# Designing a minibinder for a HicB family antitoxin

The target is a type II toxin-antitoxin system HicB family antitoxin from Chitinophagaceae.

Target sequence: MTTEKFQLTGIFVQDPDSKGFTAFFAQLPNIIAEGDTEEDATINLIHTVQAVFEHQKDVQVKSFTPDKNIITKPFNLSFA

Starting binder sequence: SVEEAKEALKSEIAKVKDEDLRRKFEEIAKAAEAQMPLGPLPFFIFVLGQVSQLPRSMRGPTSQQLRDFRAIIRFVRRNILYLVALSR

Co-folded model of the target and the binder:
């Protein structure tokens, strides 16, 4: 009874000297983050994606007058 | 303000030690000026997108280049998160 989830592929590039990471999702290559550990880079990447997505949503929604005939709906992606 | 965002980015780019990478960041900052009328958040999001393209154009980046990338990414990301928080 498991729900299939939309999966993203994280790509991490480690600096061999500092051991720090640069990270991005292969599916979202224009959003990149960094961190001192893989875990920190992951957390930072997720937060950056959330911030960018929220901004992009606001831009698109605000480009329509509130009285226009538009509908916005939240989606949680699942593969069936 | 977006003018403050532009100056802060220029100051941060000036700290980049790798000369070739610093020039690339300067070009990105110049291109980002077109986003200034839209505000500081679109400005930084544009910069993030352009910076994210640089690793694909580089072959075998040095550790200095990786550290310089991380510094700029960290700066831009923190400003994006700050500005998003202010908009709420």

All structures and outcomes here are computed predictions, not laboratory measurements.

## 1. Positions 42 and 56

What happens when the binder changes P to Y at position 42 and R to L at position 56?

Prediction: Binding is reduced. Y42 rests against target H55, as the proline did, while L56 loses the arginine's faint contact with target F24 and P29. Either mutation could be responsible, and neither is kept.

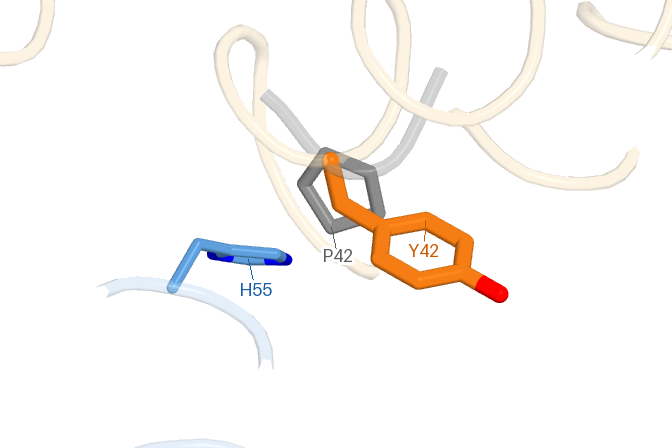
P to Y at position 42 near target H55, with the old side chain gray, the new one orange and target residues blue. Throughout, dashed lines are the polar contacts of just the one model drawn; the text counts only contacts that most of the models share.

## 2. Position 70

How does R to E at position 70 affect the binder?

Prediction: The variant comes out behind, with no reliable bound structure. Binder R70 lies against target G20, forms salt bridges with E34 and D36, and hydrogen-bonds to the G35 backbone. Glutamate is probably repelled by this acidic patch, and arginine stays.

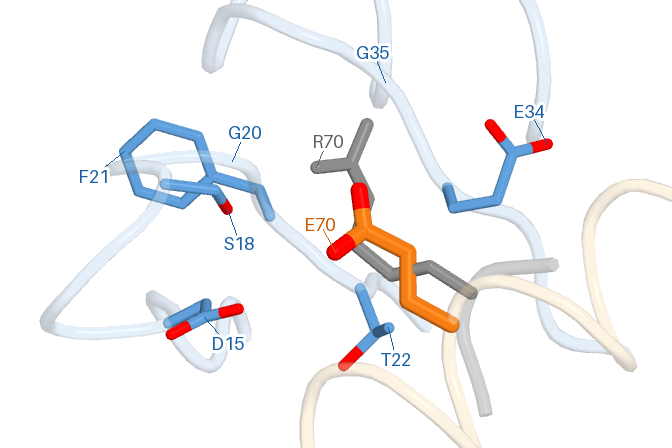
R to E at position 70, with target G20, E34 and G35.

## 3. Positions 48 and 77

What follows from L to I at position 48 with R to N at position 77?

Prediction: Binding is essentially unchanged. Binder I48 keeps target I32 but loses I31. N77 trades packing on target N44 for contact with A33 and hydrogen bonds to T48 and the I32 and E34 backbone. Gains and losses may cancel, and the starting design remains.

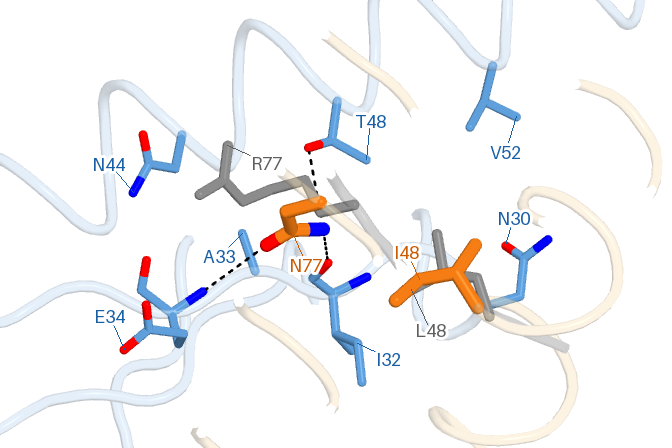
R to N at position 77 and L to I at position 48, with target I32, A33, E34, N44 and T48.

## 4. Positions 52 and 84

How does the binder fare with S to A at position 52 and V to G at position 84?

Prediction: Binding is improved, and this becomes the best design so far. A52 still touches target N30 and I32 but lacks serine's hydrogen bond to the P29 backbone, and G84 gives up target A51. Binder R56 settles against target F24, which may help, but the mutated residues' contacts do not explain the gain.

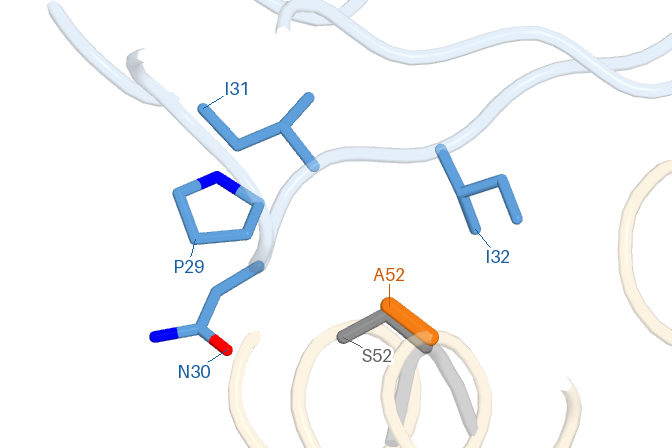
S to A at position 52, with target P29, N30, I31 and I32.

## 5. Positions 67 and 77

What comes of R to F at position 67 and R to Y at position 77?

Prediction: The pair is severely damaging and is dropped. Binder R67 had grazed target D15 and D17, and R77 had lain against A33, N44 and T48. The complex can no longer be modelled confidently. Lost positive charge or added bulk at either position could be the cause.

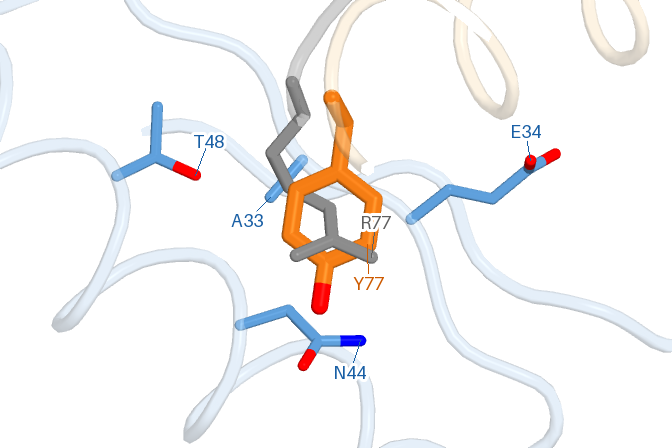
R to Y at position 77, with target A33, E34, N44 and T48.

## 6. Positions 48 and 74

What is the effect of L to F at position 48 with R to Q at position 74?

Prediction: The variant falls far behind the best design so far and has no dependable binding arrangement. Binder L48 had fitted against target I31 and I32, and R74 had formed a salt bridge with E34, which neutral glutamine cannot do. This pair cannot separate the two effects.

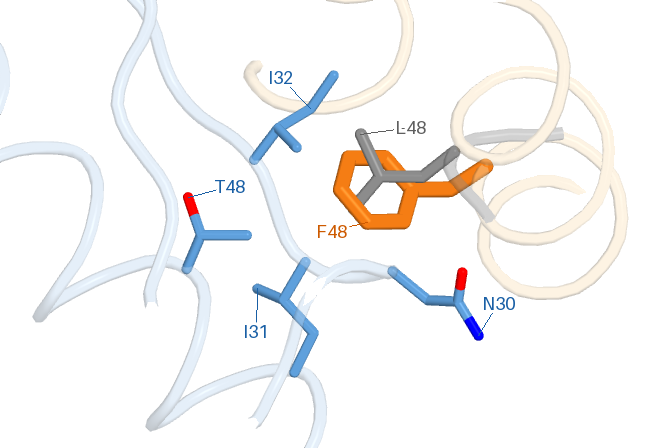
L to F at position 48, with target N30, I31, I32 and T48.

## 7. Position 30

Does K to R at position 30 matter?

Prediction: Binding is about the same, and lysine stays. Neither side chain, on the binder's second helix, makes lasting contact with the target, and the charge is conserved.

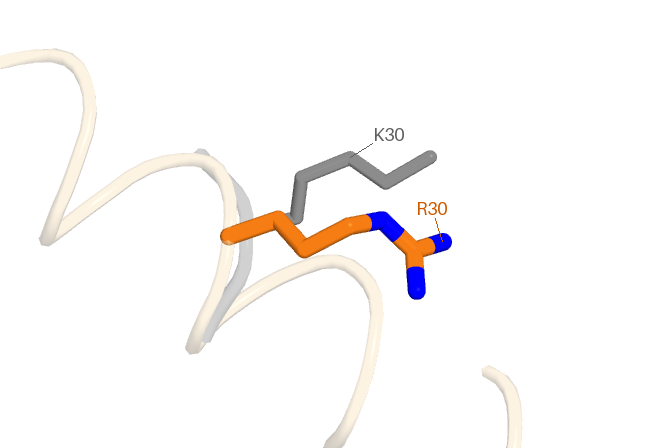
K to R at position 30, with no target residue close enough to draw.

## 8. Positions 41 and 42

What do L to A at position 41 and P to D at position 42 do?

Prediction: They are tolerated but not adopted. Binder A41 still touches target H55, and D42 replaces proline's packing with a hydrogen bond to that histidine, which seems to accept small or polar partners.

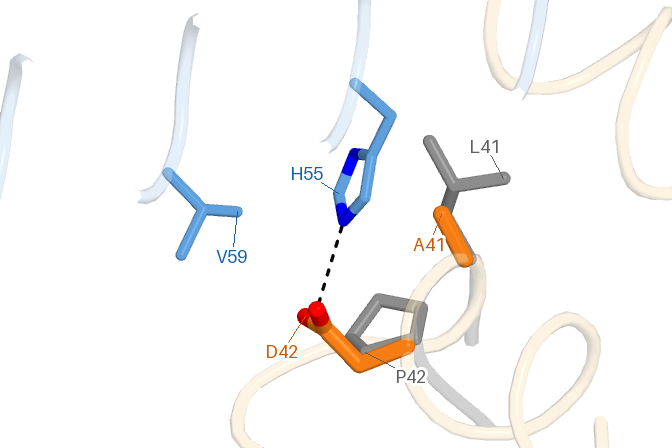
P to D at position 42 and L to A at position 41, with target H55 and V59.

## 9. Positions 48 and 81

What about L to V at position 48 with L to D at position 81?

Prediction: The pair weakens binding and is discarded. The shorter binder V48 only brushes target N30 and I32. D81 keeps target H47 and adds a hydrogen bond to T48. Lost hydrophobic packing or the cost of partly burying a charge may outweigh that bond.

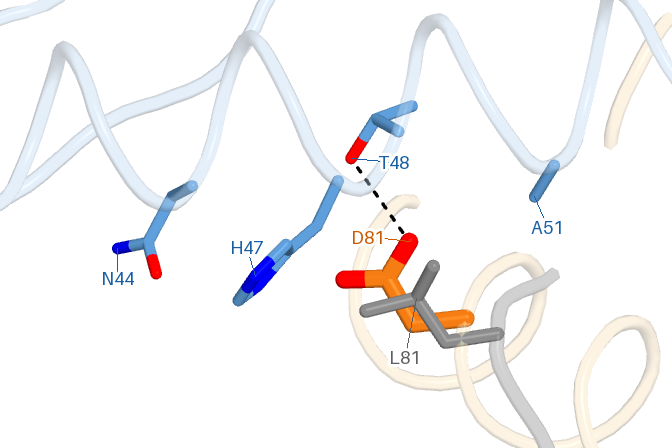
L to D at position 81, with target N44, H47, T48 and A51.

## 10. Position 48

What does L to F at position 48 do alone?

Prediction: Binding is greatly reduced, with no trustworthy placement on the target, so leucine stays. The rigid ring probably fits poorly where leucine meets target I31 and I32. This mutation alone could account for the outcome of variant 6.

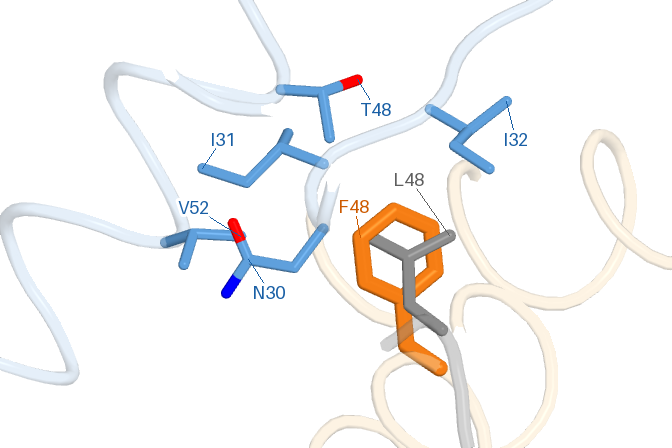
L to F at position 48, with target I31, I32, T48 and V52.

## 11. Positions 8 and 81

How do A to E at position 8 and L to I at position 81 perform?

Prediction: The variant is superior by the score and becomes the best design so far. Binder position 8 stays clear of the target, and I81 meets target H47 as leucine did. Binder R70 shifts toward target D15 and S18, losing its bonds to E34 and G35. These contacts offer no clear reason for the gain.

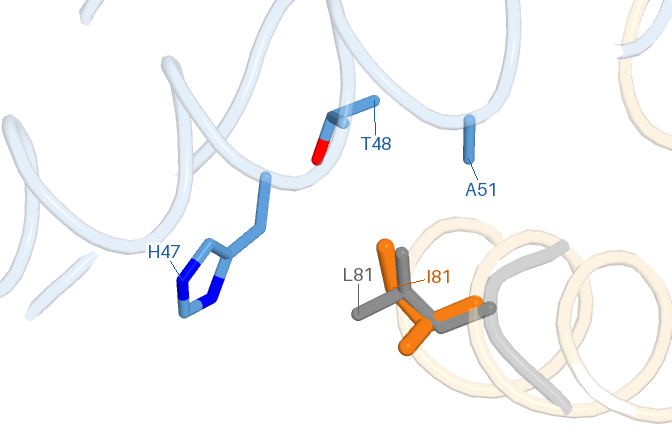
L to I at position 81, with target H47, T48 and A51.

## 12. Position 55

What happens with P to F at position 55?

Prediction: The mutation strengthens binding and is carried forward. The binder's proline only skimmed target I32, whereas F55 lies against V13, T22, F24 and I32. Neighboring binder R56 gains contact with target F24 and hydrogen bonds to the F25 and A26 backbone. Covering this largely hydrophobic strand surface probably outweighs the packing that binder L48 and F69 lose.

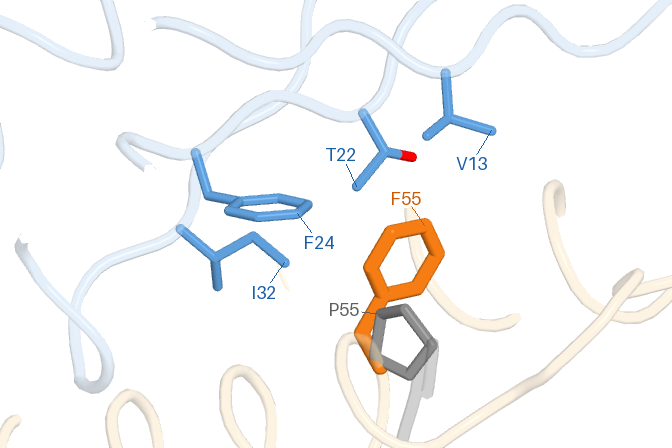
P to F at position 55, with target V13, T22, F24 and I32.

## 13. Positions 55 and 56

What results from F to Y at position 55 and R to V at position 56?

Prediction: The variant is inferior to the best design so far. Binder Y55 hydrogen-bonds to target T22 but loses V13 and F24. V56 retains only target F24, since its side chain cannot make arginine's backbone hydrogen bonds. Either loss could explain the decline.

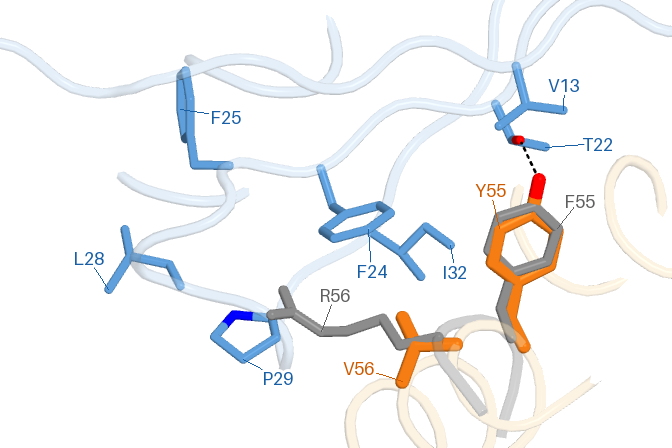
F to Y at position 55 and R to V at position 56, with target V13, T22, F24, F25 and I32.

## 14. Position 49

How does G to H at position 49 compare?

Prediction: It comes out level, and glycine stays. Binder H49 touches target N30 and hydrogen-bonds to its backbone, where glycine hardly reached. However, binder Q53 loses its bond to N30 and R56 switches partners, so contacts seem to be exchanged with little net gain.

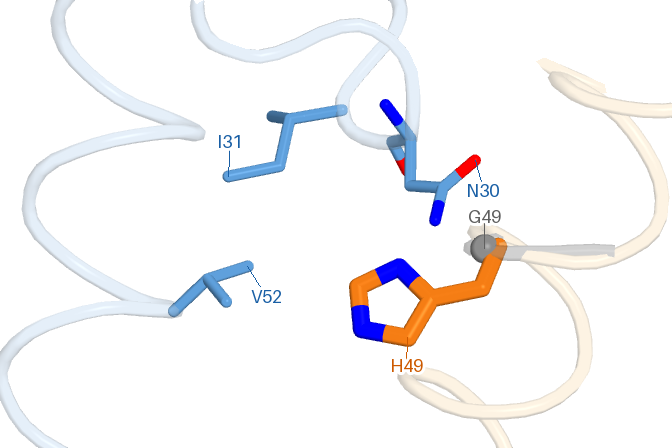
G to H at position 49, with target N30, I31 and V52.

## 15. Position 81

What does the reversal, I to L at position 81, do?

Prediction: Binding is essentially unchanged, although binder L81 sits more loosely beside target H47. Isoleucine is retained, but this result gives no grounds to credit it with the gain in variant 11.

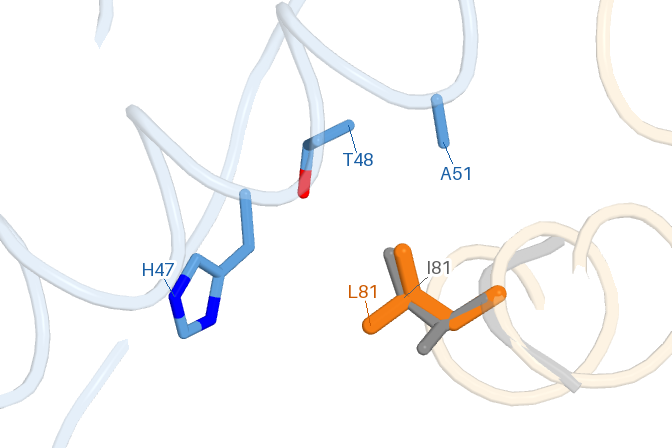
I to L at position 81, with target H47, T48 and A51.

## 16. Positions 77 and 81

What follows from R to V at position 77 and I to V at position 81?

Prediction: Both are tolerated together, and neither is kept. Binder V77 loses target N44 but still meets A33 and T48, while V81 keeps H47. As variant 3 also suggests, position 77 does not seem to need a positive charge.

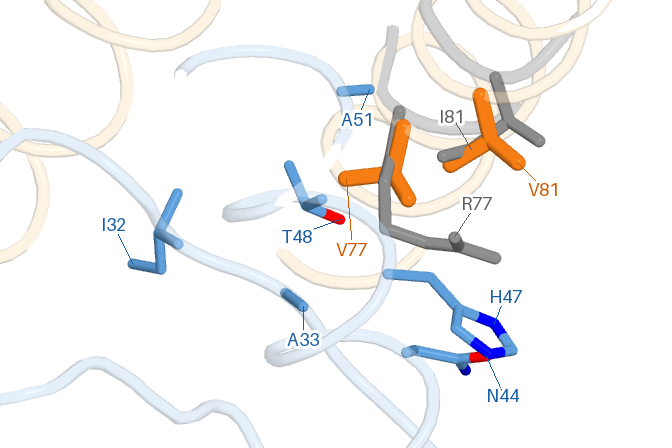
R to V at position 77 and I to V at position 81, with target A33, N44, H47 and T48.

## 17. Position 48

How does L to Y at position 48 fare?

Prediction: Binding is reduced, so leucine stays. Binder Y48 extends beyond target I32 to I31, T48 and V52, and hydrogen-bonds to the I32 backbone. Yet binder I45 loses target V52, and R77 loses A33. The ring probably crowds its neighbors, though its hydroxyl may explain why it keeps a bound position where phenylalanine did not.

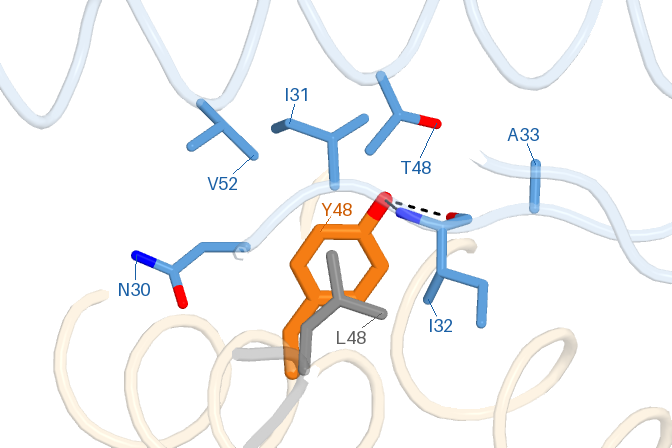
L to Y at position 48, with target I31, I32, T48 and V52.

## 18. Positions 52 and 70

What do A to D at position 52 and R to W at position 70 bring?

Prediction: They weaken binding sharply and are dropped. Binder D52 no longer meets target N30 and I32, and W70 loses all of arginine's contacts, including salt bridges to E34 and D36. The loss of R70 fits variant 2, but a new charge beside target I32 may also contribute.

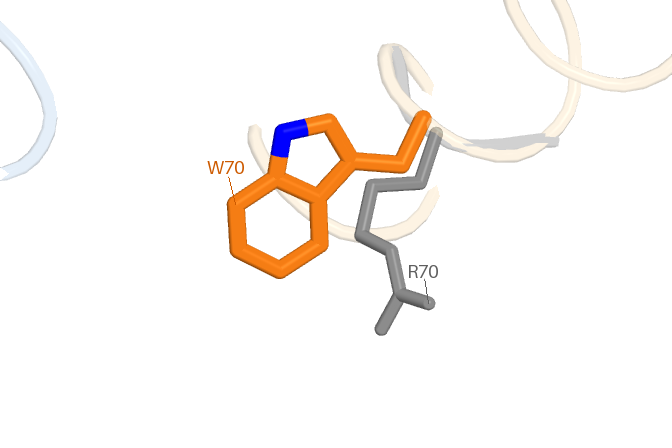
R to W at position 70, with the old binder overlaid on the new pose and no target residue close enough to draw.

## 19. Positions 30 and 52

What happens with K to R at position 30 and A to S at position 52?

Prediction: Binding is about the same, and neither mutation is kept. Binder R30 stays away from the target, while S52 restores the hydrogen bond to the target's P29 backbone. Serine and alanine appear interchangeable here, so the gain in variant 4 cannot simply be assigned to alanine.

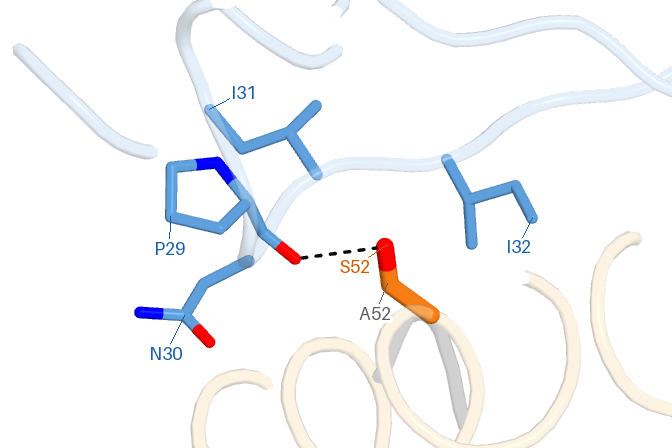
A to S at position 52, with target P29, N30, I31 and I32.

## What does this target want from a binder?

The best design overall is variant 12, which comes out far ahead of the start in the prediction and has a confidently modelled interface. It carries E8, A52, F55, I81 and G84.

Final binder sequence: SVEEAKEELKSEIAKVKDEDLRRKFEEIAKAAEAQMPLGPLPFFIFVLGQVAQLFRSMRGPTSQQLRDFRAIIRFVRRNIIYLGALSR

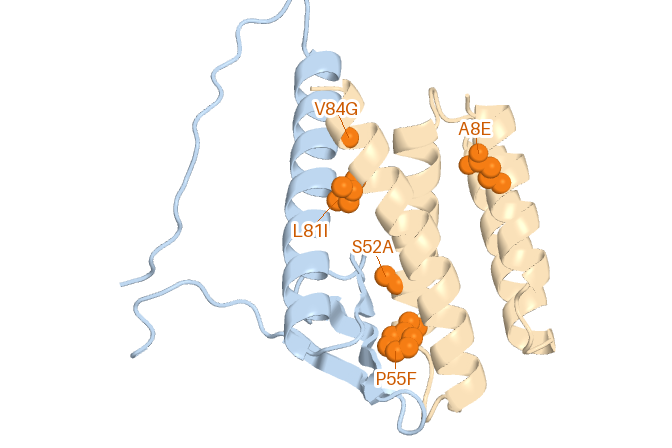
The final complex, with the target pale blue, the binder pale orange and side chains that differ from the start as orange spheres.

The predictions favor a hydrophobic core on the binder's third helix. F55, the only gain traced to a single mutation, covers target V13, T22, F24 and I32. Beside it, they favor a medium-sized aliphatic residue at position 48, a small uncharged one at 52, and arginine at 56 to reach the target's backbone.

On the fourth helix, they favor arginine at position 70, facing target E34 and D36. Binder R67 and R74 also pair with acidic target residues, though neither was tested alone. Positions 41, 42, 77 and 81 accept several smaller or similar side chains.

The predictions argue against aromatic rings at position 48 and against giving up the positive charge at 70. With less certainty, because these came in pairs, they also disfavor aspartate at 52 or 81, aliphatic residues at 56, and tyrosine at 42, 55 or 77.